An antibody Fv against an addiction module antidote protein

The starting design was an Fv that lay across a loop near the N-terminus of its target, an addiction module antidote protein, and reached onto the neighboring helices. All structures and binding outcomes here are predictions, with no experiment behind them.

Target sequence: MTTKTTLFDAADYLDTPERQVAYITAALKSGDADFVRDALGLVARARGMADIAKKAGLNRESLYKALGETGNPEFGTVMRIVNALGLTLSARQAPSGPAPKRRRTA

Starting design: VH: EVQLVQSGAEVKKPGSSVKVSCKASGYTFTGYLYSWVRQAPGQGLEWMGVIKPSTGATNYAQKFQGRVTITADESTSTAYMELSSLRSEDTAVYYCARLNPKYPLLLDYWGQGTLVTVSS VL: NFMLTQPHSVSESPGKTVTISCTRSSGSIERSYVQWYQQRPGSAPTTVIYENSKRPSGVPDRFSGSIDSSSNSASLTISGLKTEDEADYYCQSIDLSLDIVVFGGGTKLTVL

This is the structural model for those sequences.
Amino acid sequence: MTTKTTLFDAADYLDTPERQVAYITAALKSGDADFVRDALGLVARARGMADIAKKAGLNRESLYKALGETGNPEFGTVMRIVNALGLTLSARQAPSGPAPKRRRTA
Amino acid sequence: EVQLVQSGAEVKKPGSSVKVSCKASGYTFTGYLYSWVRQAPGQGLEWMGVIKPSTGATNYAQKFQGRVTITADESTSTAYMELSSLRSEDTAVYYCARLNPKYPLLLDYWGQGTLVTVSS
Amino acid sequence: NFMLTQPHSVSESPGKTVTISCTRSSGSIERSYVQWYQQRPGSAPTTVIYENSKRPSGVPDRFSGSIDSSSNSASLTISGLKTEDEADYYCQSIDLSLDIVVFGGGTKLTVL
Repeated sequence: MTTKTTLFDAADYLDTPERQVAYITAALKSGDADFVRDALGLVARARGMADIAKKAGLNRESLYKALGETGNPEFGTVMRIVNALGLTLSARQAPSGPAPKRRRTA
Repeated sequence: EVQLVQSGAEVKKPGSSVKVSCKASGYTFTGYLYSWVRQAPGQGLEWMGVIKPSTGATNYAQKFQGRVTITADESTSTAYMELSSLRSEDTAVYYCARLNPKYPLLLDYWGQGTLVTVSS
Repeated sequence: NFMLTQPHSVSESPGKTVTISCTRSSGSIERSYVQWYQQRPGSAPTTVIYENSKRPSGVPDRFSGSIDSSSNSASLTISGLKTEDEADYYCQSIDLSLDIVVFGGGTKLTVL
């Protein structure tokens, strides 16, 4: 599949800060590292890859690679991107229930 | 008012092709995407593919790759689906549905459906 | 890519509550925005829930939607069942990584 950005463009949906934060929040709640990476990538694209890369101390190509489909950025890189997006992370106690899910293996 | 009006029912022989139209009215055609979804008698909904008319980009379900072609004509606000090499299991109601890019997961308006019957 | 699995059928009496599940096979349900469609015989589907839990104008509030990360599923709940609710129900999402639309297999709701 090679037409993702021209068919279902996340920038068309993630067009407000509120929607962007909600999407990243959903990714974090999922416990799915691939989803978190993809969500950060979609929001970075919606805000402008060049600007976010500069704020994170990365060039645009490095940001694209880190948040791409096969990227596995180091946690330090993830935190620089989160901060570049103007976000902070916080932790809260999980409710009484199962642990957050990780990506399932089929 | 938003409307998607599809072409009429068709009876086809095995090995032939069918081309179903979906005319949009009441809104700016190129502001949306268009999916084709079929439903065989007594069966569930089966996604066939999508087109973004503003760019011409398409994507097809793997099952239909090589047999389906989805096109759009901006001047007539019409989407088309052509399915080739028809077989009896292609007998189904074929729907066009509009996909709102602000709600990229929602097929918000559906055509009335077009019955295609493939029989010898 | 992923699949959405629904029960084949459910049934319940008028006035009662029914829940229809939609389980995602791989990747987190939180990744999906889930839609629900109602289809009566001979008609095109119509939306009853979008973006997991939102109702279009004209859909009664006895229709509700939710997602549950622990079971990796979405649910459509219909309270105060009426005989007119007898229909087929489909969940749907989009796989953004593959630009494909994914439907559940559908659930026939019978109101006894």

Numbering is sequential along each chain, and binder residues are marked VH or VL. Target loop residues L7 and F8 sat between the two domains, in a largely hydrophobic cradle of VH L33, V50, A57 and L99 and VL I94, L96 and D99. Target Y13 rested against VH P104 and VL Y33 and E51. Salt bridges joined VH K102 to target D15, VL E51 to target R19, and VL R31 to target D38.

With VL S26→A/R31→K in the first step, predicted binding went down. In CDR-L1, VL S26 had made no steady contact, whereas VL R31 had lain against target F35 while pairing with D38. Lysine keeps the charge but lacks the flat guanidinium that may suit both partners. However, the variant could not be placed reliably, and neither mutation was tested alone. The start remained the incumbent.

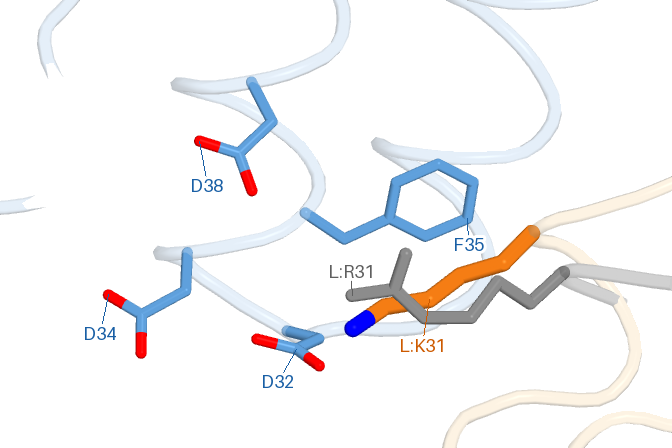
VL R31→K is shown with the old side chain gray, the new one orange, and target D32, D34, F35 and D38 blue. These views use one predicted model apiece and draw its polar contacts as dashes; the discussion ignores those that don't recur across predictions.

The modelled interface for VL R31→L/D99→S was likely worse than the incumbent's. Leucine cannot form the salt bridge to target D38, and serine in CDR-L3 offers less surface to target L7 and F8 than aspartate did. Either could have mattered, but the pose was too uncertain to say.

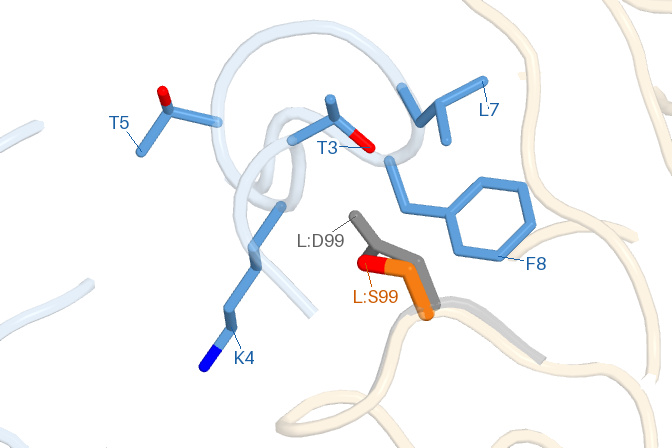
VL D99→S is shown near target T5, L7 and F8, with the variant laid onto the earlier pose.

When the binder carried VL D99→E alone, its predicted affinity rose sharply. Glutamate kept the packing against target L7 and F8 and added hydrogen bonds to their backbone, probably because the extra methylene brought the carboxylate within reach of the loop's amides. The pose shifted, bringing VH L105 onto target Y13, VL S28 onto target F35 and VL E30 onto target A26, although VH K102 lost its salt bridge. This became the incumbent.

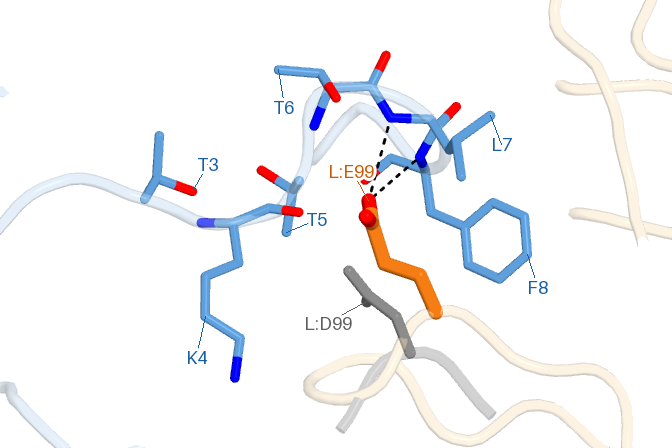
VL D99→E is shown beside target T3 through F8.

The variant VH P104→F/VL I94→V gave a computed gain in affinity. In CDR-H3, proline had touched target Y13 and R19, and phenylalanine packed on Y13 alone. In CDR-L3, valine kept isoleucine's contact with target F8. An aromatic partner may suit target Y13, but VH L105 and VL Y33 lost their hold on that residue, so the contacts did not readily explain the gain. Both mutations were carried forward.

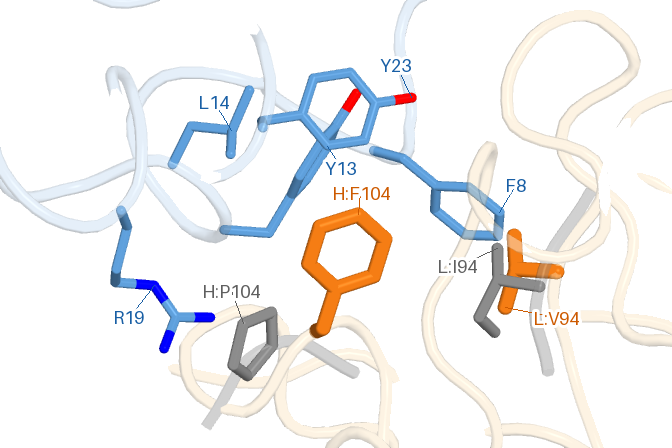
VH P104→F and VL I94→V are shown with target F8, Y13, R19 and Y23.

With VH L33→I, predicted binding stayed about where it was. This CDR-H1 leucine had touched both target L7 and F8, while isoleucine reached only F8. The cradle apparently tolerated a differently branched aliphatic side chain of the same size, and the incumbent kept its leucine.

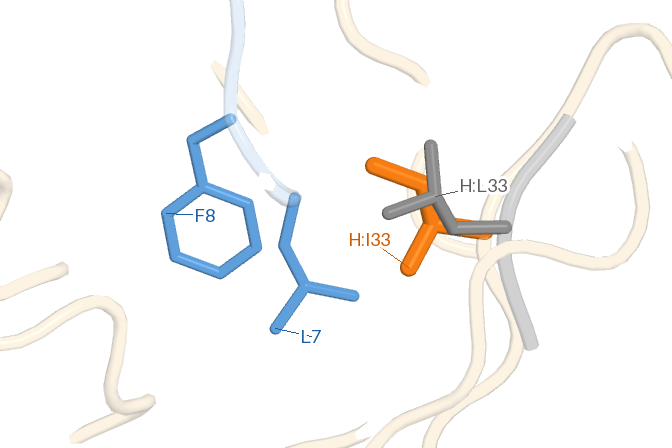
VH L33→I is shown beside target L7 and F8.

The interface predicted for VH F104→E was poorer than the incumbent's. Glutamate still lay against target Y13, but it formed no salt bridge with nearby target R19. It probably exchanged useful ring surface for an unpaired charge close to the acidic target residues D12 and D15.

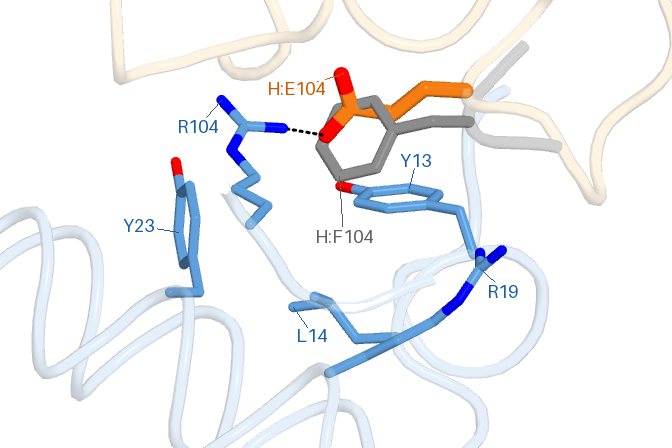
VH F104→E is shown with target Y13, L14, R19 and Y23.

Once the binder carried VH F104→R, its expected affinity rose. Where phenylalanine had only packed on target Y13, arginine lay against Y13 and R19, hydrogen-bonded to the D12 backbone and formed a salt bridge with D15. The pose shifted, and VH L105 and VL Y33 regained target Y13. These gains seem to have outweighed the like charge of target R19 close by. The variant became the incumbent.

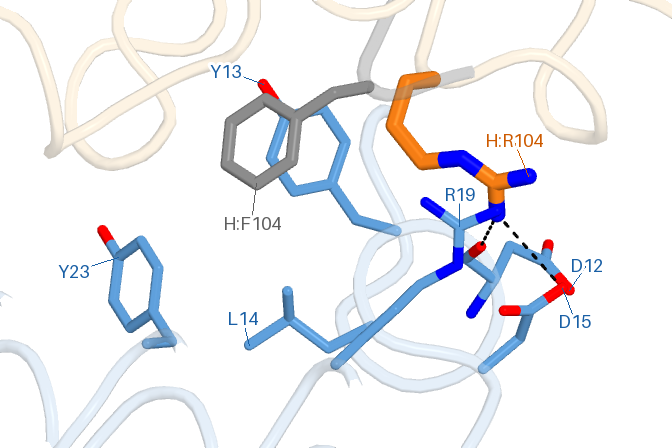
VH F104→R is shown among target D12, Y13, D15 and R19.

The pair VH L33→Y/VL R31→N brought a large loss in predicted affinity. Tyrosine kept the packing on target L7 and F8 and added a hydrogen bond to the L7 backbone, but in the shifted pose VH K52 and A57 lost their packing on that loop. Asparagine merely touched target Y23, giving up arginine's hydrogen bond there, its packing on F35 and its bridge to D38. Either mutation could have been responsible.

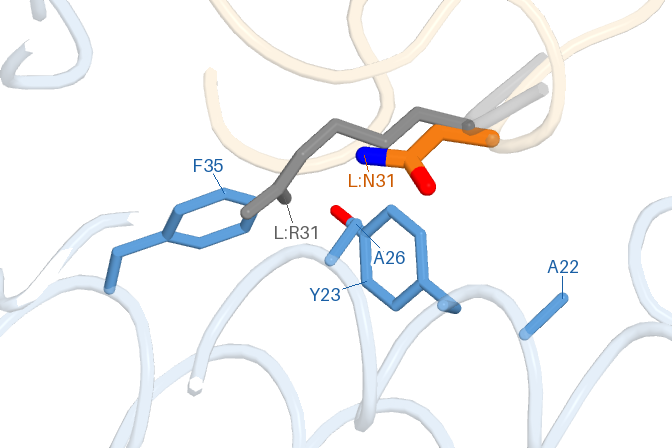
VL R31→N is shown with target Y23, A26 and F35, with the old binder laid onto the new pose.

With VL E51→Y, modelled binding fell steeply. This CDR-L2 glutamate had been the salt-bridge partner of target R19, a role that a bulky neutral ring cannot fill. That is the likely cause, though no trustworthy pose emerged to show where the tyrosine went.

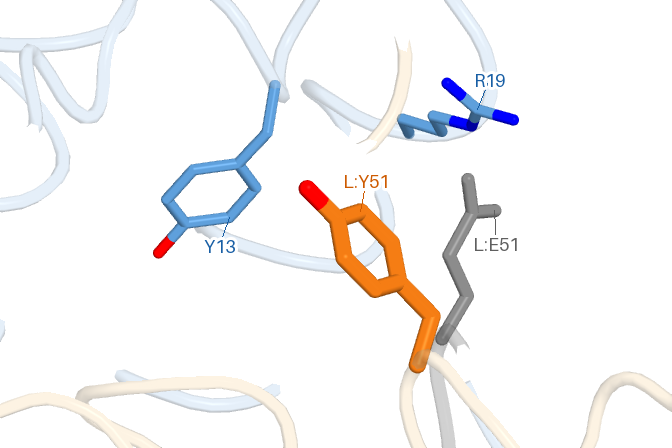
VL E51→Y is shown near target Y13 and R19.

For VH N59→M, the computed interface was far worse than the incumbent's. Both side chains only grazed target L7 from CDR-H2. Elsewhere, VL Y33 lost a hydrogen bond to target R19 and VL L96 left target L42, while VL R31 gained a salt bridge to target D32. The local contacts did not explain so large a drop.

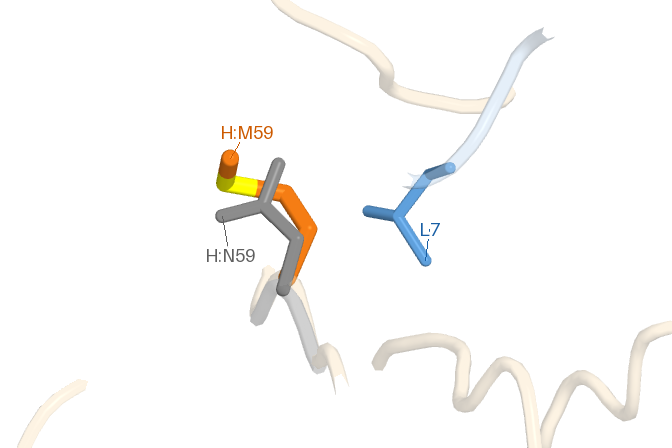
VH N59→M is shown beside target L7.

When the binder carried VL Y33→D, its predicted affinity dropped sharply. The backbone hydrogen bond from this CDR-L1 position to target Y13 survived, but the ring packing on Y13 and the hydrogen bond to R19 did not. VH R104 also lost its bonds to target D12 and D15, and VL V94 left target Y13. A short carboxylate apparently could not support this cluster.

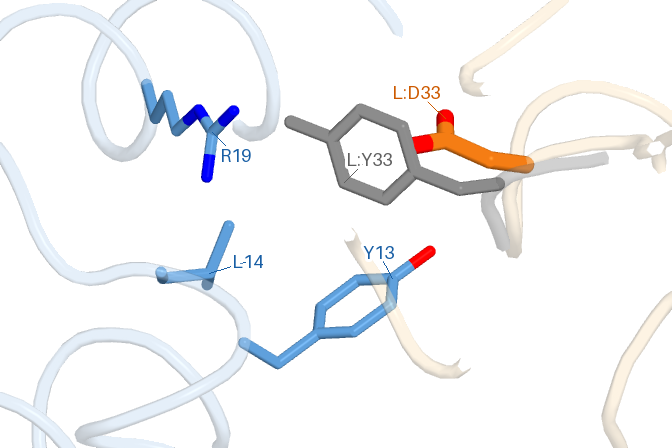
VL Y33→D is shown with target Y13, L14 and R19.

The variant VH R104→G/VL Y33→R showed essentially no change in computed affinity. Glycine gave up the bonds to target D12 and D15 and scarcely reached Y13. The new VL arginine kept tyrosine's packing and backbone bond to target Y13 and added a hydrogen bond to that residue's backbone, while trading the bond to target R19 for a close like charge. One arginine may have compensated for the other, but neither mutation was tried alone. The incumbent stayed.

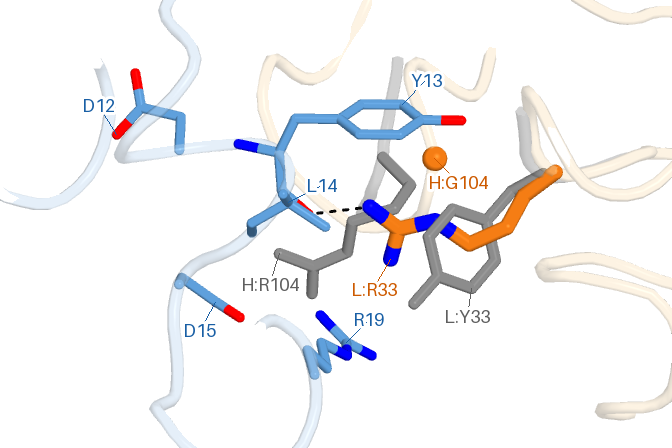
VL Y33→R and VH R104→G are shown with target D12, Y13, D15 and R19.

With VH R104→M/VL S32→F, predicted binding declined. Methionine preserved the packing on target Y13 and R19 but could not replace the polar bonds to D12 and D15. Phenylalanine in CDR-L1 pressed on target Y13, which serine had only brushed, and neighboring VL Y33 lost its contacts with target Y13 and R19. New bonds from VH K52 to target D12 and VH K102 to target R19 apparently did not cover the cost.

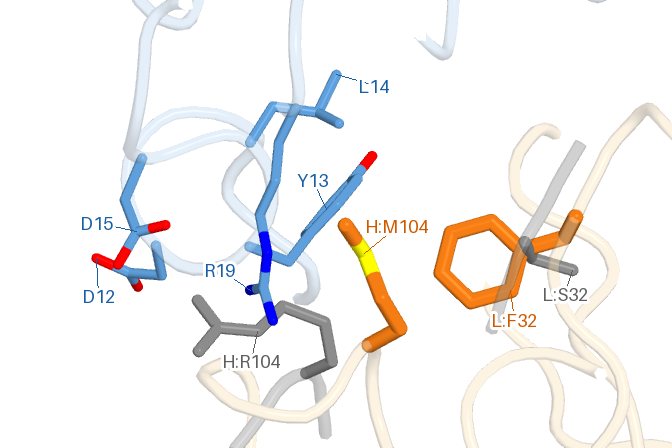
VH R104→M and VL S32→F are shown with target D12, Y13, D15 and R19.

The modelled interface for VL S32→M alone was much poorer than the incumbent's. Methionine also made more contact with target Y13 than serine had, but the pose moved, taking VL E30 off target F35 and breaking the bridge from VL R31 to target D38. In both variants with a larger residue here, neighbors lost contacts, suggesting that a small one lets CDR-L1 settle.

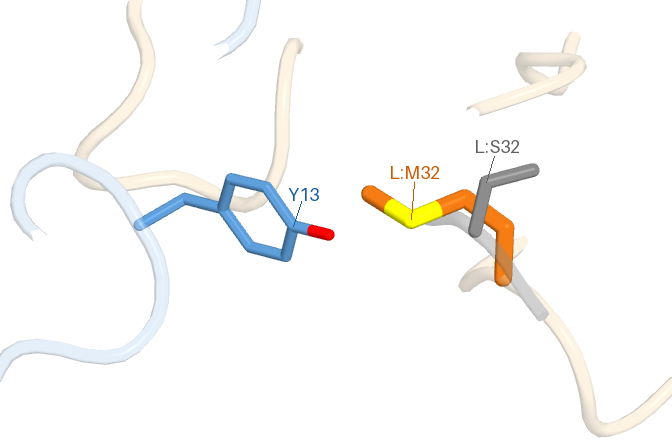
VL S32→M is shown beside target Y13.

When the binder carried VL V94→I, restoring the starting residue, its expected affinity held about steady. Valine touched target F8 and Y13 in the incumbent, and isoleucine only F8. Either seemed adequate, which hints that the earlier paired gain owed more to VH P104→F, although the background had since changed. Valine was retained.

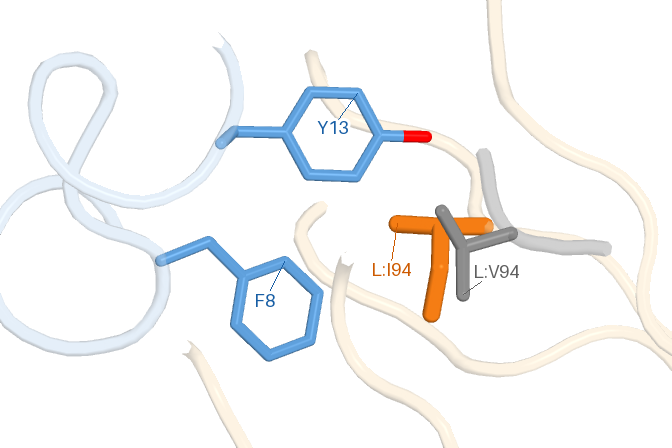
VL V94→I is shown with target F8 and Y13.

The mutation VH V50→F gave a large loss in predicted affinity. Valine in CDR-H2 had touched target L7, and phenylalanine reached F8 as well. The pose shifted, however, and although VH R104 gained a hydrogen bond to the target Y13 backbone, VH A57, VH L99 and VL L96 came away from target T5, F8 and L42, respectively. The ring probably overfilled the cradle.

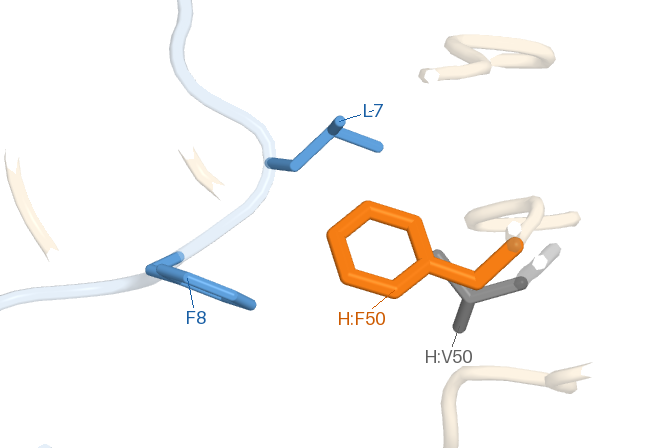
VH V50→F is shown beside target L7 and F8.

With VH R104→F/VL L96→R, computed binding went down a long way. Phenylalanine packed on target Y13 and Y23 without arginine's bonds to D12 and D15, and it had already ranked below arginine at this position. In CDR-L3, the new arginine kept target L42 but abandoned leucine's contacts with F8 and Y13, bonding to Y23 and D38 instead. VL R31 switched from target D38 to D32 in the shifted pose, so the new bridge seems to have displaced an existing one while costing hydrophobic packing.

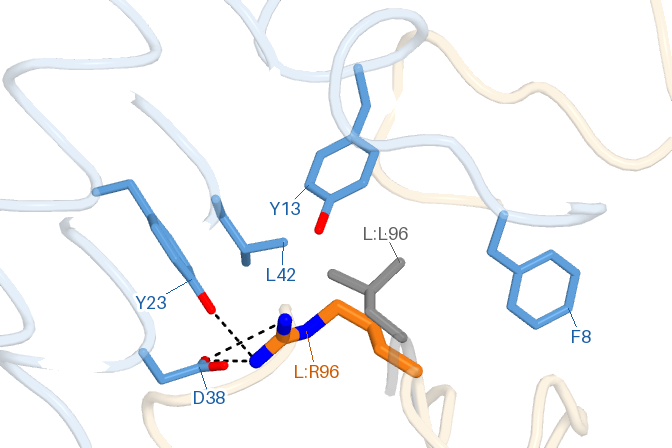
VL L96→R is shown among target F8, Y13, Y23, D38 and L42.

The interface predicted for VH A57→T/P101→H was worse than the incumbent's. Histidine in CDR-H3 touched target D12 as proline had, while threonine in CDR-H2 kept alanine's contact with target L7 but lost T5. VH V50 and K52 also lost their packing on target L7, and VH L99 on target F8. A looser grip on this loop probably outweighed a new hydrogen bond from VH R104 to the target Y13 backbone, though the two mutations could not be separated.

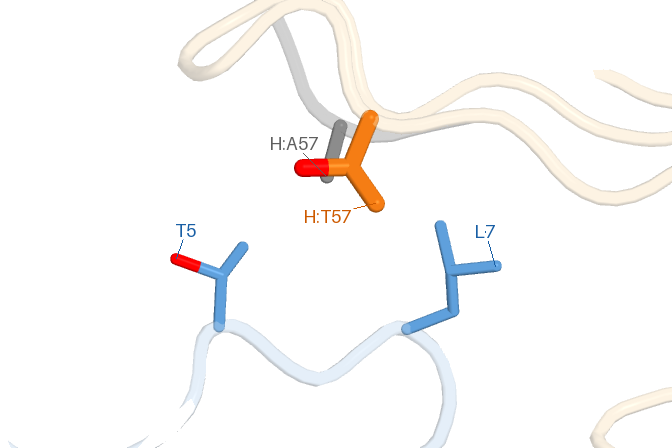
VH A57→T is shown with target T5 and L7.

The best design overall came from the seventh step. It carried VH P104→R/VL I94→V/VL D99→E, had a confidently modelled interface, and was predicted to bind far better than the start.

Final design: VH: EVQLVQSGAEVKKPGSSVKVSCKASGYTFTGYLYSWVRQAPGQGLEWMGVIKPSTGATNYAQKFQGRVTITADESTSTAYMELSSLRSEDTAVYYCARLNPKYRLLLDYWGQGTLVTVSS VL: NFMLTQPHSVSESPGKTVTISCTRSSGSIERSYVQWYQQRPGSAPTTVIYENSKRPSGVPDRFSGSIDSSSNSASLTISGLKTEDEADYYCQSVDLSLEIVVFGGGTKLTVL

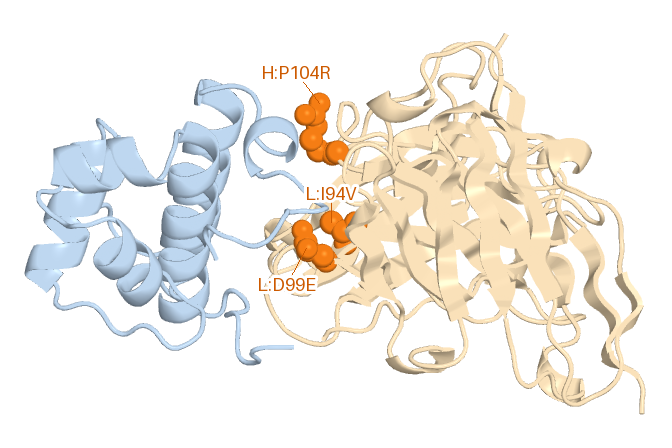
The whole final complex is shown with the target pale blue, the binder pale orange, and side chains that differ from the start as orange spheres.

Taken together, the predictions favored a snug aliphatic cradle around target L7 and F8, built from VH L33, V50, A57, L99 and L105 and VL V94 and L96, with a glutamate at VL 99 long enough to hydrogen-bond to the loop's backbone. Isoleucine was tolerated at VH 33 and VL 94. Around target Y13, they favored arginine at VH 104, reaching target D12 and D15, together with tyrosine at VL 33, although glycine and arginine at those respective positions did about as well. They also favored keeping VL E51 opposite target R19, and VL R31 against target F35 and D38.

The changes to avoid, on these predictions, were extra bulk at VH 50 or VL 32, methionine at VH 59, an acidic residue at VH 104 or VL 33, and removal of the salt-bridging side chain at VL 51. Replacing VL R31 or putting a charge at VL 96 also looked unfavorable, though only paired mutations tested these. Several larger side chains gained a contact of their own while others were lost around them, so each mutation is best judged by what happens across the whole interface.